# Fitting a minibinder to a lipocalin-like protein

The target is a lipocalin-like domain-containing protein from Salinimicrobium, and the sequence here may cover just one domain. The binding site spans several β-strands and nearby loops, where hydrophobic and aromatic side chains lie among charged ones.

Target sequence: MKKLILLLVLAIVSTACHQQSDEEKINNLNGYWEIKKAELPEGITKEFKFSELVDYIQVENGEGFRMKVRPQLGGSFITSKDRENFEAKVENDSINLYYTTPYNSWKETVISSEENELKVINPRGIIYTYKRFTPYSTDYGQED

Starting minibinder, 64 residues: DDDDDDDDEIEVIVLLAAIGPRQLTAKEIKRVVKFLRRRGYANVNPEDKSPEELFEMARKVLSQ

The binder's first helix lies against target residues including Leu40, Phe48 and Tyr128. The loop after it reaches the target's Leu53 and Asp82, while the third helix meets the target's Tyr103, Asn104 and Trp106.

All structures and binding outcomes here are computed, with no measurements behind them. Each mutant is built on the best design so far, called the baseline, and compared with it.

## The loop and its flanking contacts

The first mutant has asparagine in place of Arg22, which forms a salt bridge with target Asp82, and phenylalanine in place of Glu52, which sits near that aspartate and against target Tyr103. With these mutations, the predicted complex seems more loosely bound.

Asn22 hydrogen-bonds to target Asp82, and Phe52 keeps the tyrosine contact. Trading a charge pair for a neutral hydrogen bond may cost something, but either mutation could be responsible.

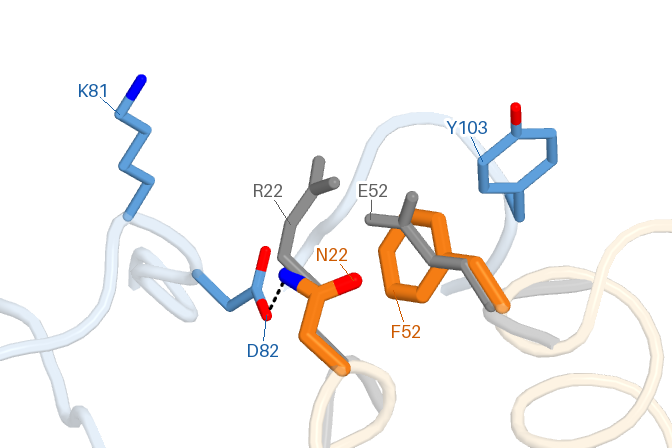
Asn22 and Phe52 in orange, the old side chains in gray, and target Lys81, Asp82 and Tyr103 in blue. In every panel, a dashed line is a polar contact in that particular model; only those that persist from model to model count as bonds in the text.

Next, tyrosines replace Ala18, which grazes the target around Phe48, and Pro21, which rests on target Asp82. Glutamate also replaces Leu62, which lies against target Ile126. In this model, the changes appear to leave the binder far worse at binding.

No reliable bound arrangement emerges. Crowding by the rings or a charge beside a hydrophobic patch could explain the loss.

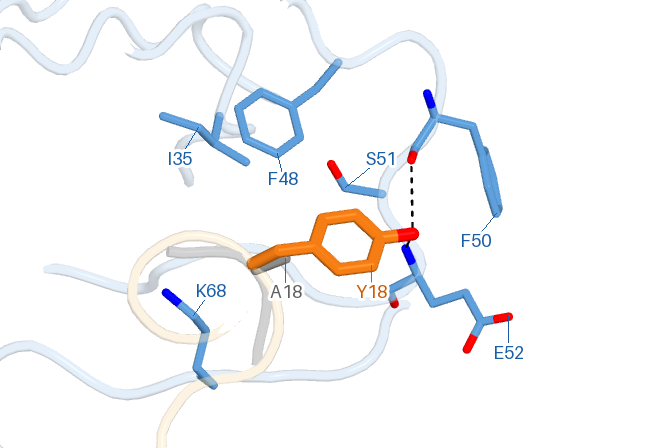
Tyrosine in place of Ala18, with target Ile35, Phe48, Ser51 and Lys68.

Another mutant puts serine in place of Asp6, which contacts target Ile44, and aspartate in place of Glu56, which touches target Tyr103 and hydrogen-bonds to target Asn104. When introduced into this binder, the pair is predicted to impair binding.

Ser6 hardly reaches the isoleucine. Asp56 keeps a backbone hydrogen bond to target Asn104, but its side chain now bonds to target Thr101. Both replacements are shorter, so lost reach may be the cause.

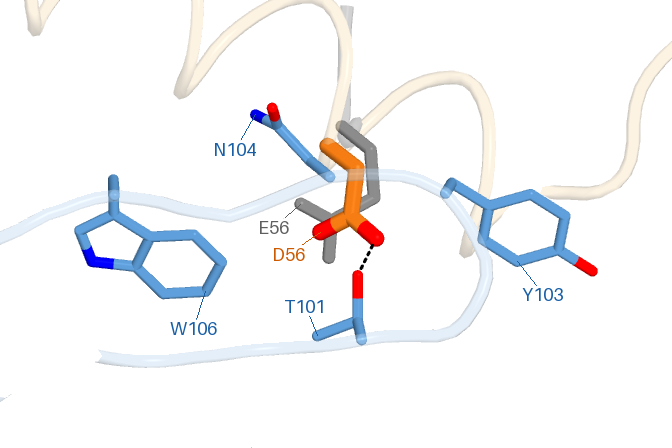
Aspartate in place of Glu56, with target Thr101, Tyr103, Asn104 and Trp106.

## Along the first helix

Histidine now replaces Leu16, which brushes target Lys68, and arginine replaces Glu53, beside target Tyr103. Glutamate replaces Ala17, which nestles among target Ile35, Phe48 and Tyr128. Together they appear to impair modelled binding severely.

His16 and Arg53 keep their predecessors' contacts. Glu17 gains a salt bridge to target Lys68 and a hydrogen bond to target Tyr130, but leaves target Phe48 and approaches the negative charge of target Asp55. The new bonds may not repay the cost of pulling a carboxylate out of water into a largely hydrophobic spot.

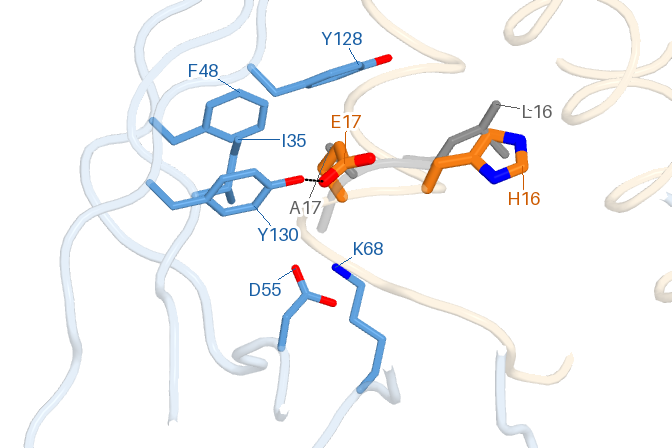
Glutamate in place of Ala17 and histidine in place of Leu16, with target Ile35, Asp55, Lys68 and Tyr130.

The following mutant has aspartates in place of Glu9, the salt-bridge partner of target Arg124, and Pro21, next to target Asp82. Valine replaces Lys60, which leans on target Asn104. For this combination, predicted binding is much lower.

The binder's placement becomes uncertain. Repulsion between Asp21 and target Asp82 is one possibility, and a strained salt bridge from the shorter Asp9 is another.

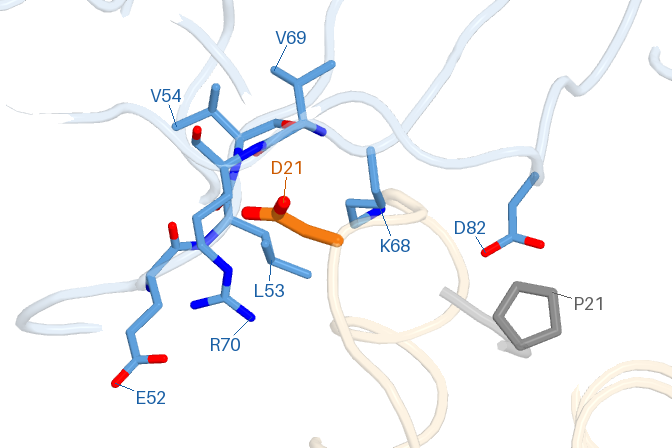
Aspartate in place of Pro21, laid onto the baseline's pose, with target Leu53, Lys68, Arg70 and Asp82.

Isoleucine then takes the place of Ala17, against target Ile35 and Phe48, and arginine that of Pro21, against target Asp82. With both, the modelled complex seems far more loosely bound.

There is no dependable structure to inspect. Isoleucine suits hydrophobic neighbours chemically, but may be too bulky here, and removing proline may also loosen the loop.

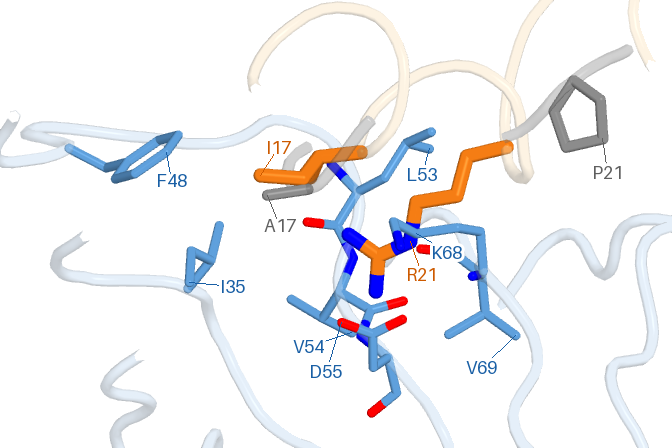
Isoleucine in place of Ala17 and arginine in place of Pro21, laid onto the baseline's pose, with target Ile35, Phe48, Leu53 and Lys68.

## The ends of the helices

The next mutant carries asparagine in place of Asp48, which has no lasting target contact, and isoleucine in place of Ser63, which touches target Trp106. In this model, the pair appears to leave the binder better at binding, and both mutations enter the baseline.

Ile63 keeps the tryptophan contact and also reaches target Asn122 and Pro123, although the binder's Val61 and Leu62 lose backbone hydrogen bonds to the target. Broader packing plausibly helps, but removing the charge at binder position 48 could contribute too.

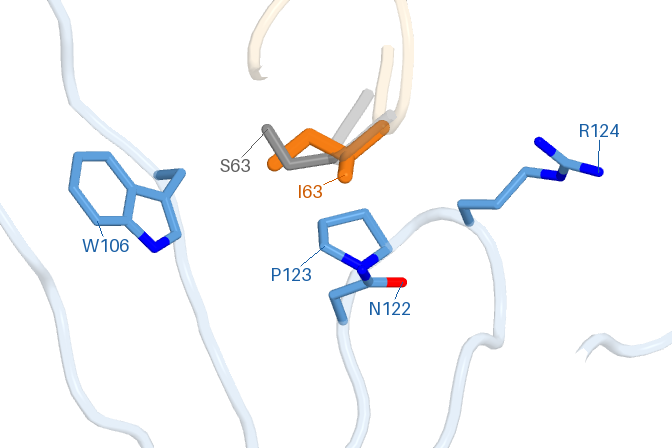
Isoleucine in place of Ser63, with target Trp106, Asn122, Pro123 and Arg124.

On this baseline, methionine replaces Ile13, which meets target Leu40 and Ile126. Tyrosines replace Ala18, now against target Phe48, and Gln23, which touches target Leu53 and hydrogen-bonds to target Arg70. Introduced together, they are predicted to impair binding greatly.

Met13 adds contact with target Ala38, while Tyr23 exchanges the hydrogen bond for packing. Tyr18 spreads over target Ile35, Phe48 and Ser51 and bonds to the backbone of target Lys49. Binder Ala17 loses some packing, perhaps displaced by the ring, but the contacts do not explain so large a drop.

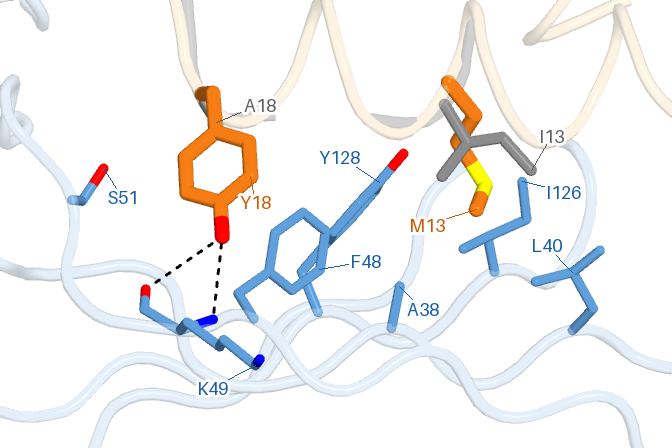
Tyrosine in place of Ala18 and methionine in place of Ile13, with target Leu40, Phe48, Lys49 and Ile126.

## Across both helical faces

Serines now replace Ala17, in the target's hydrophobic patch, and Glu56, bonded to target Asn104. Leucine replaces Arg59, which lies on target Trp106 and forms a salt bridge with target Glu84, despite the nearby target Arg66. The mutations appear to impair computed binding sharply.

No clear binding position is found. Leucine cannot make the salt bridge, and serine may be too short at binder position 56 and too polar at 17.

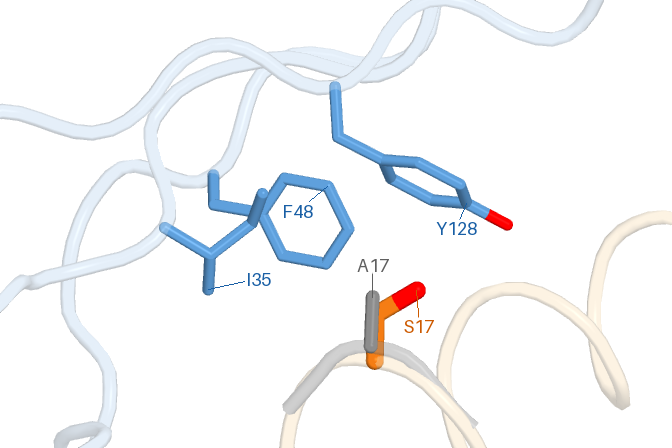
Serine in place of Ala17, laid onto the baseline's pose, with target Ile35, Phe48 and Tyr128.

Next come valine in place of Ile10 and arginine in place of Leu16, where the old residues skim target Ile44 and Lys68 respectively. Asparagine replaces Arg59, the partner of target Glu84 and Trp106. For this mutant, expected binding is far lower.

Its contacts cannot be assigned with confidence. Asn59 lacks arginine's charge and reach, and Arg16 might repel the target's lysine.

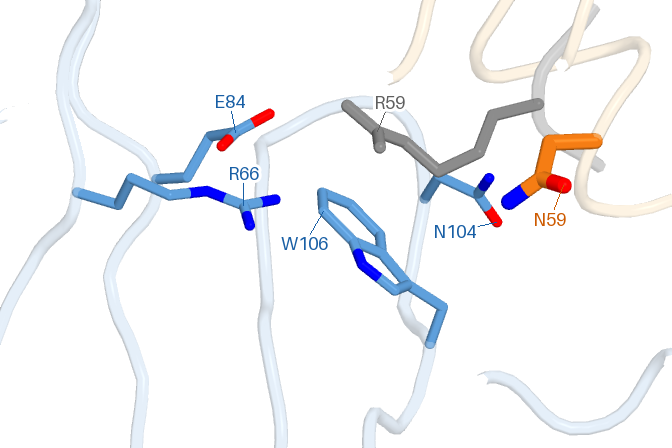
Asparagine in place of Arg59, with target Arg66, Glu84, Asn104 and Trp106.

Tryptophan then replaces Gly20, lightly touching target Leu53 and Lys68, and leucine replaces Glu56, against target Tyr103 and Asn104. With these two, the predicted complex seems much more loosely bound.

The binder has no settled placement. Leucine's side chain cannot hydrogen-bond, and the loop may need glycine's small size or backbone freedom.

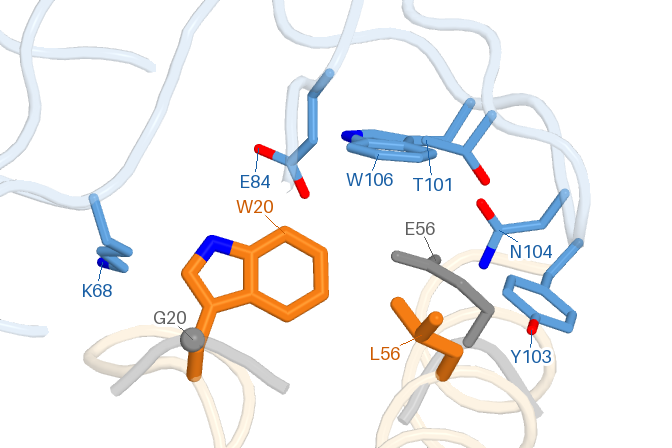
Leucine in place of Glu56 and tryptophan in place of Gly20, with target Lys68, Tyr103 and Asn104.

Another mutant has glutamine in place of Ala18, on target Phe48, and leucine in place of Ile19, which grazes target Leu53 and Lys68. Threonine replaces Ile63, against target Trp106, Asn122 and Pro123. In this model, the changes appear to make the binder better at binding, and all three are carried forward.

Gln18 keeps the phenylalanine contact and hydrogen-bonds to target Ser51 and the backbone of target Phe50. Leu19 remains peripheral. Thr63 touches only the tryptophan, but binder Val61 and Leu62 regain their backbone bonds to target Arg124 and Asn122. Glutamine's flexible amide probably suits the polar edge of the hydrophobic patch, though its effect is not isolated.

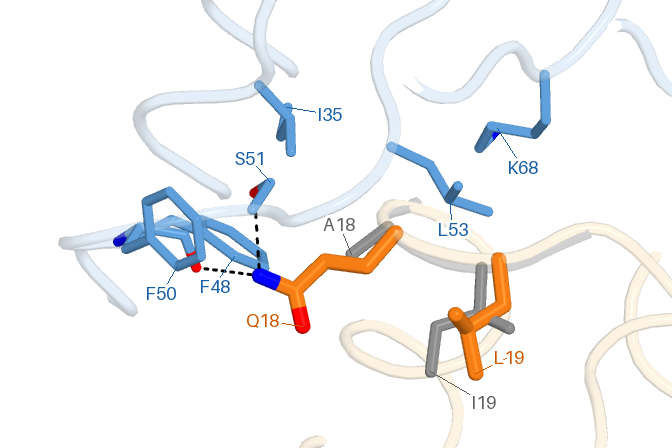
Glutamine in place of Ala18 and leucine in place of Ile19, with target Phe48, Phe50, Ser51 and Leu53.

## Charged residues of the loop and third helix

Serine now replaces Arg22, which in this baseline lies against target Lys81 and Asp82, and arginine replaces Lys60, on target Asn104. When introduced, the pair has essentially no effect on predicted binding, so the baseline stays.

Ser22 hydrogen-bonds to the aspartate through both backbone and side chain, perhaps offsetting the lost packing. Arg60 only brushes target Tyr103 and Asn104.

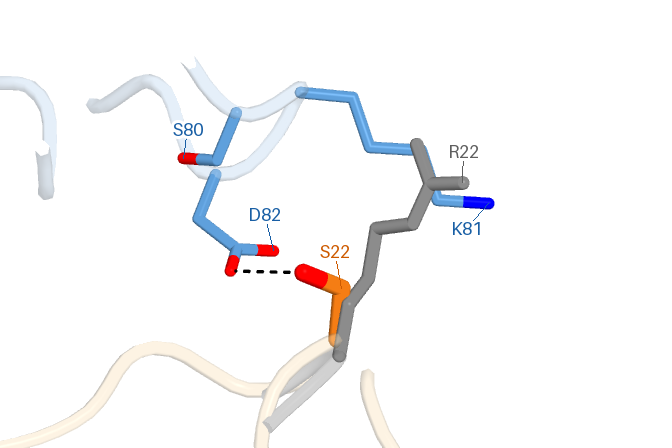
Serine in place of Arg22, with target Ser80, Lys81 and Asp82.

Phenylalanine next replaces Leu19, at the fringe of target Leu53 and Lys68, and tyrosine replaces Arg59, paired with target Glu84 and resting on Trp106. These mutations appear to impair modelled binding heavily.

No trustworthy complex results. Tyrosine could in principle pack against tryptophan but cannot supply the salt bridge, and Phe19 might crowd the loop.

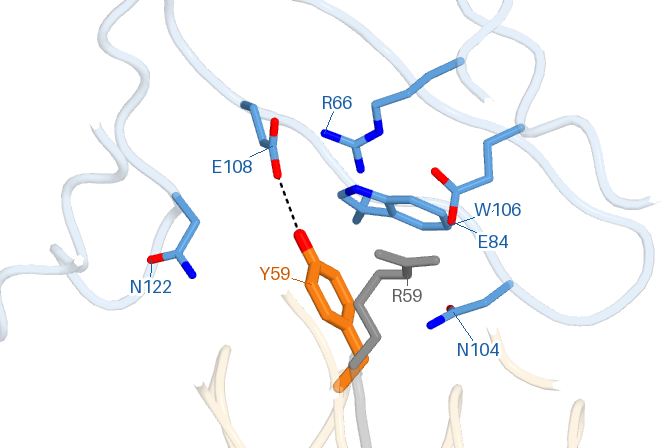
Tyrosine in place of Arg59, with target Arg66, Glu84 and Trp106.

Glutamine then replaces binder Glu52, near target Asp82 and Tyr103, while arginine again replaces Lys60, beside target Asn104. For this pair, predicted binding is about steady, and neither is kept.

Gln52 retains the tyrosine contact without the like-charge pairing, and Arg60 bonds to the backbone of target Tyr103. Surrounding water may blunt both apparent gains.

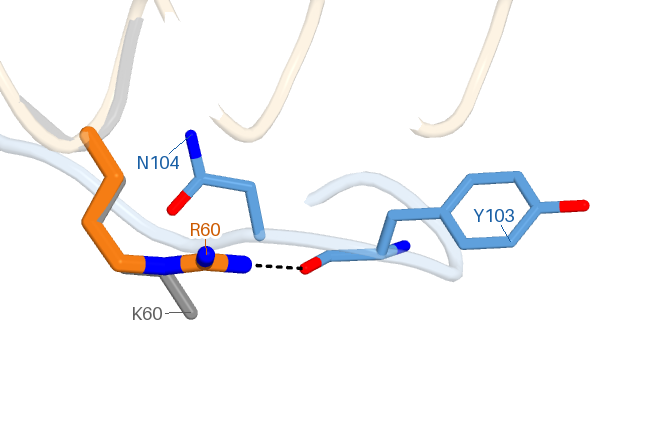
Arginine in place of Lys60, with target Tyr103 and Asn104.

A further mutant combines serine in place of Arg22, by target Lys81 and Asp82, glutamine in place of Glu53, on target Tyr103, and arginine in place of Lys60, on target Asn104. With these, the computed complex seems about as tightly bound, leaving the baseline unchanged.

Ser22 again bonds to the aspartate, Gln53 stays on the tyrosine, and Arg60 bonds to that tyrosine's backbone. These positions seem to tolerate polar exchanges.

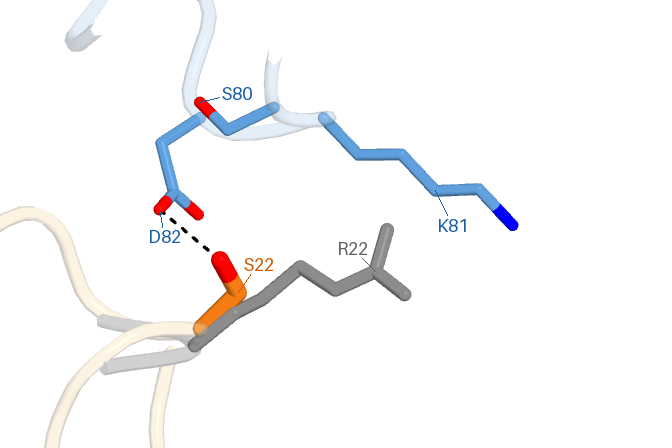
Serine in place of Arg22 in this mutant, with target Ser80, Lys81 and Asp82.

## The whole interface

The best design has glutamine in place of Ala18, leucine in place of Ile19, asparagine in place of Asp48 and threonine in place of Ser63. It is predicted to bind better than the starting design, and its interface is modelled with confidence.

Final sequence: DDDDDDDDEIEVIVLLAQLGPRQLTAKEIKRVVKFLRRRGYANVNPENKSPEELFEMARKVLTQ

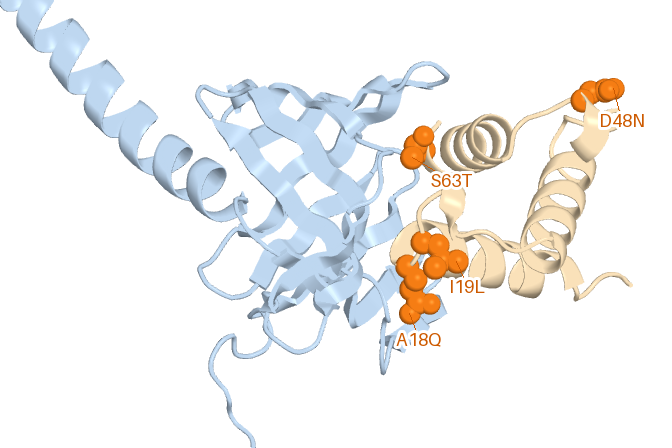
The final complex, with the target pale blue, the binder pale orange and the side chains that differ from the start as orange spheres.

The predictions favor a hydrophobic face on the binder's first helix, with Ile10, Ile13 and Val14 covering target Leu40, Ile44, Phe48 and Ile126. Alanine looks safest at binder position 17, since every mutant with a larger or more polar residue there fares far worse, always alongside other mutations. At position 18 they favor glutamine, reaching target Phe50 and Ser51, over bulky tyrosine.

On the third helix, they favor keeping Glu56 for target Asn104, Arg59 for target Glu84 and Trp106, and a hydrophobic Leu62. Isoleucine and threonine at binder position 63 both appear in improved designs, suggesting that a branched side chain suits the spot beside the tryptophan.

Binder positions 22, 52, 53 and 60 accept some polar substitutions with little predicted change. The changes to avoid, as far as combined mutations can show, are replacing the loop's Gly20 or Pro21, adding aromatic bulk around that loop, and giving up the charge and reach of Arg59.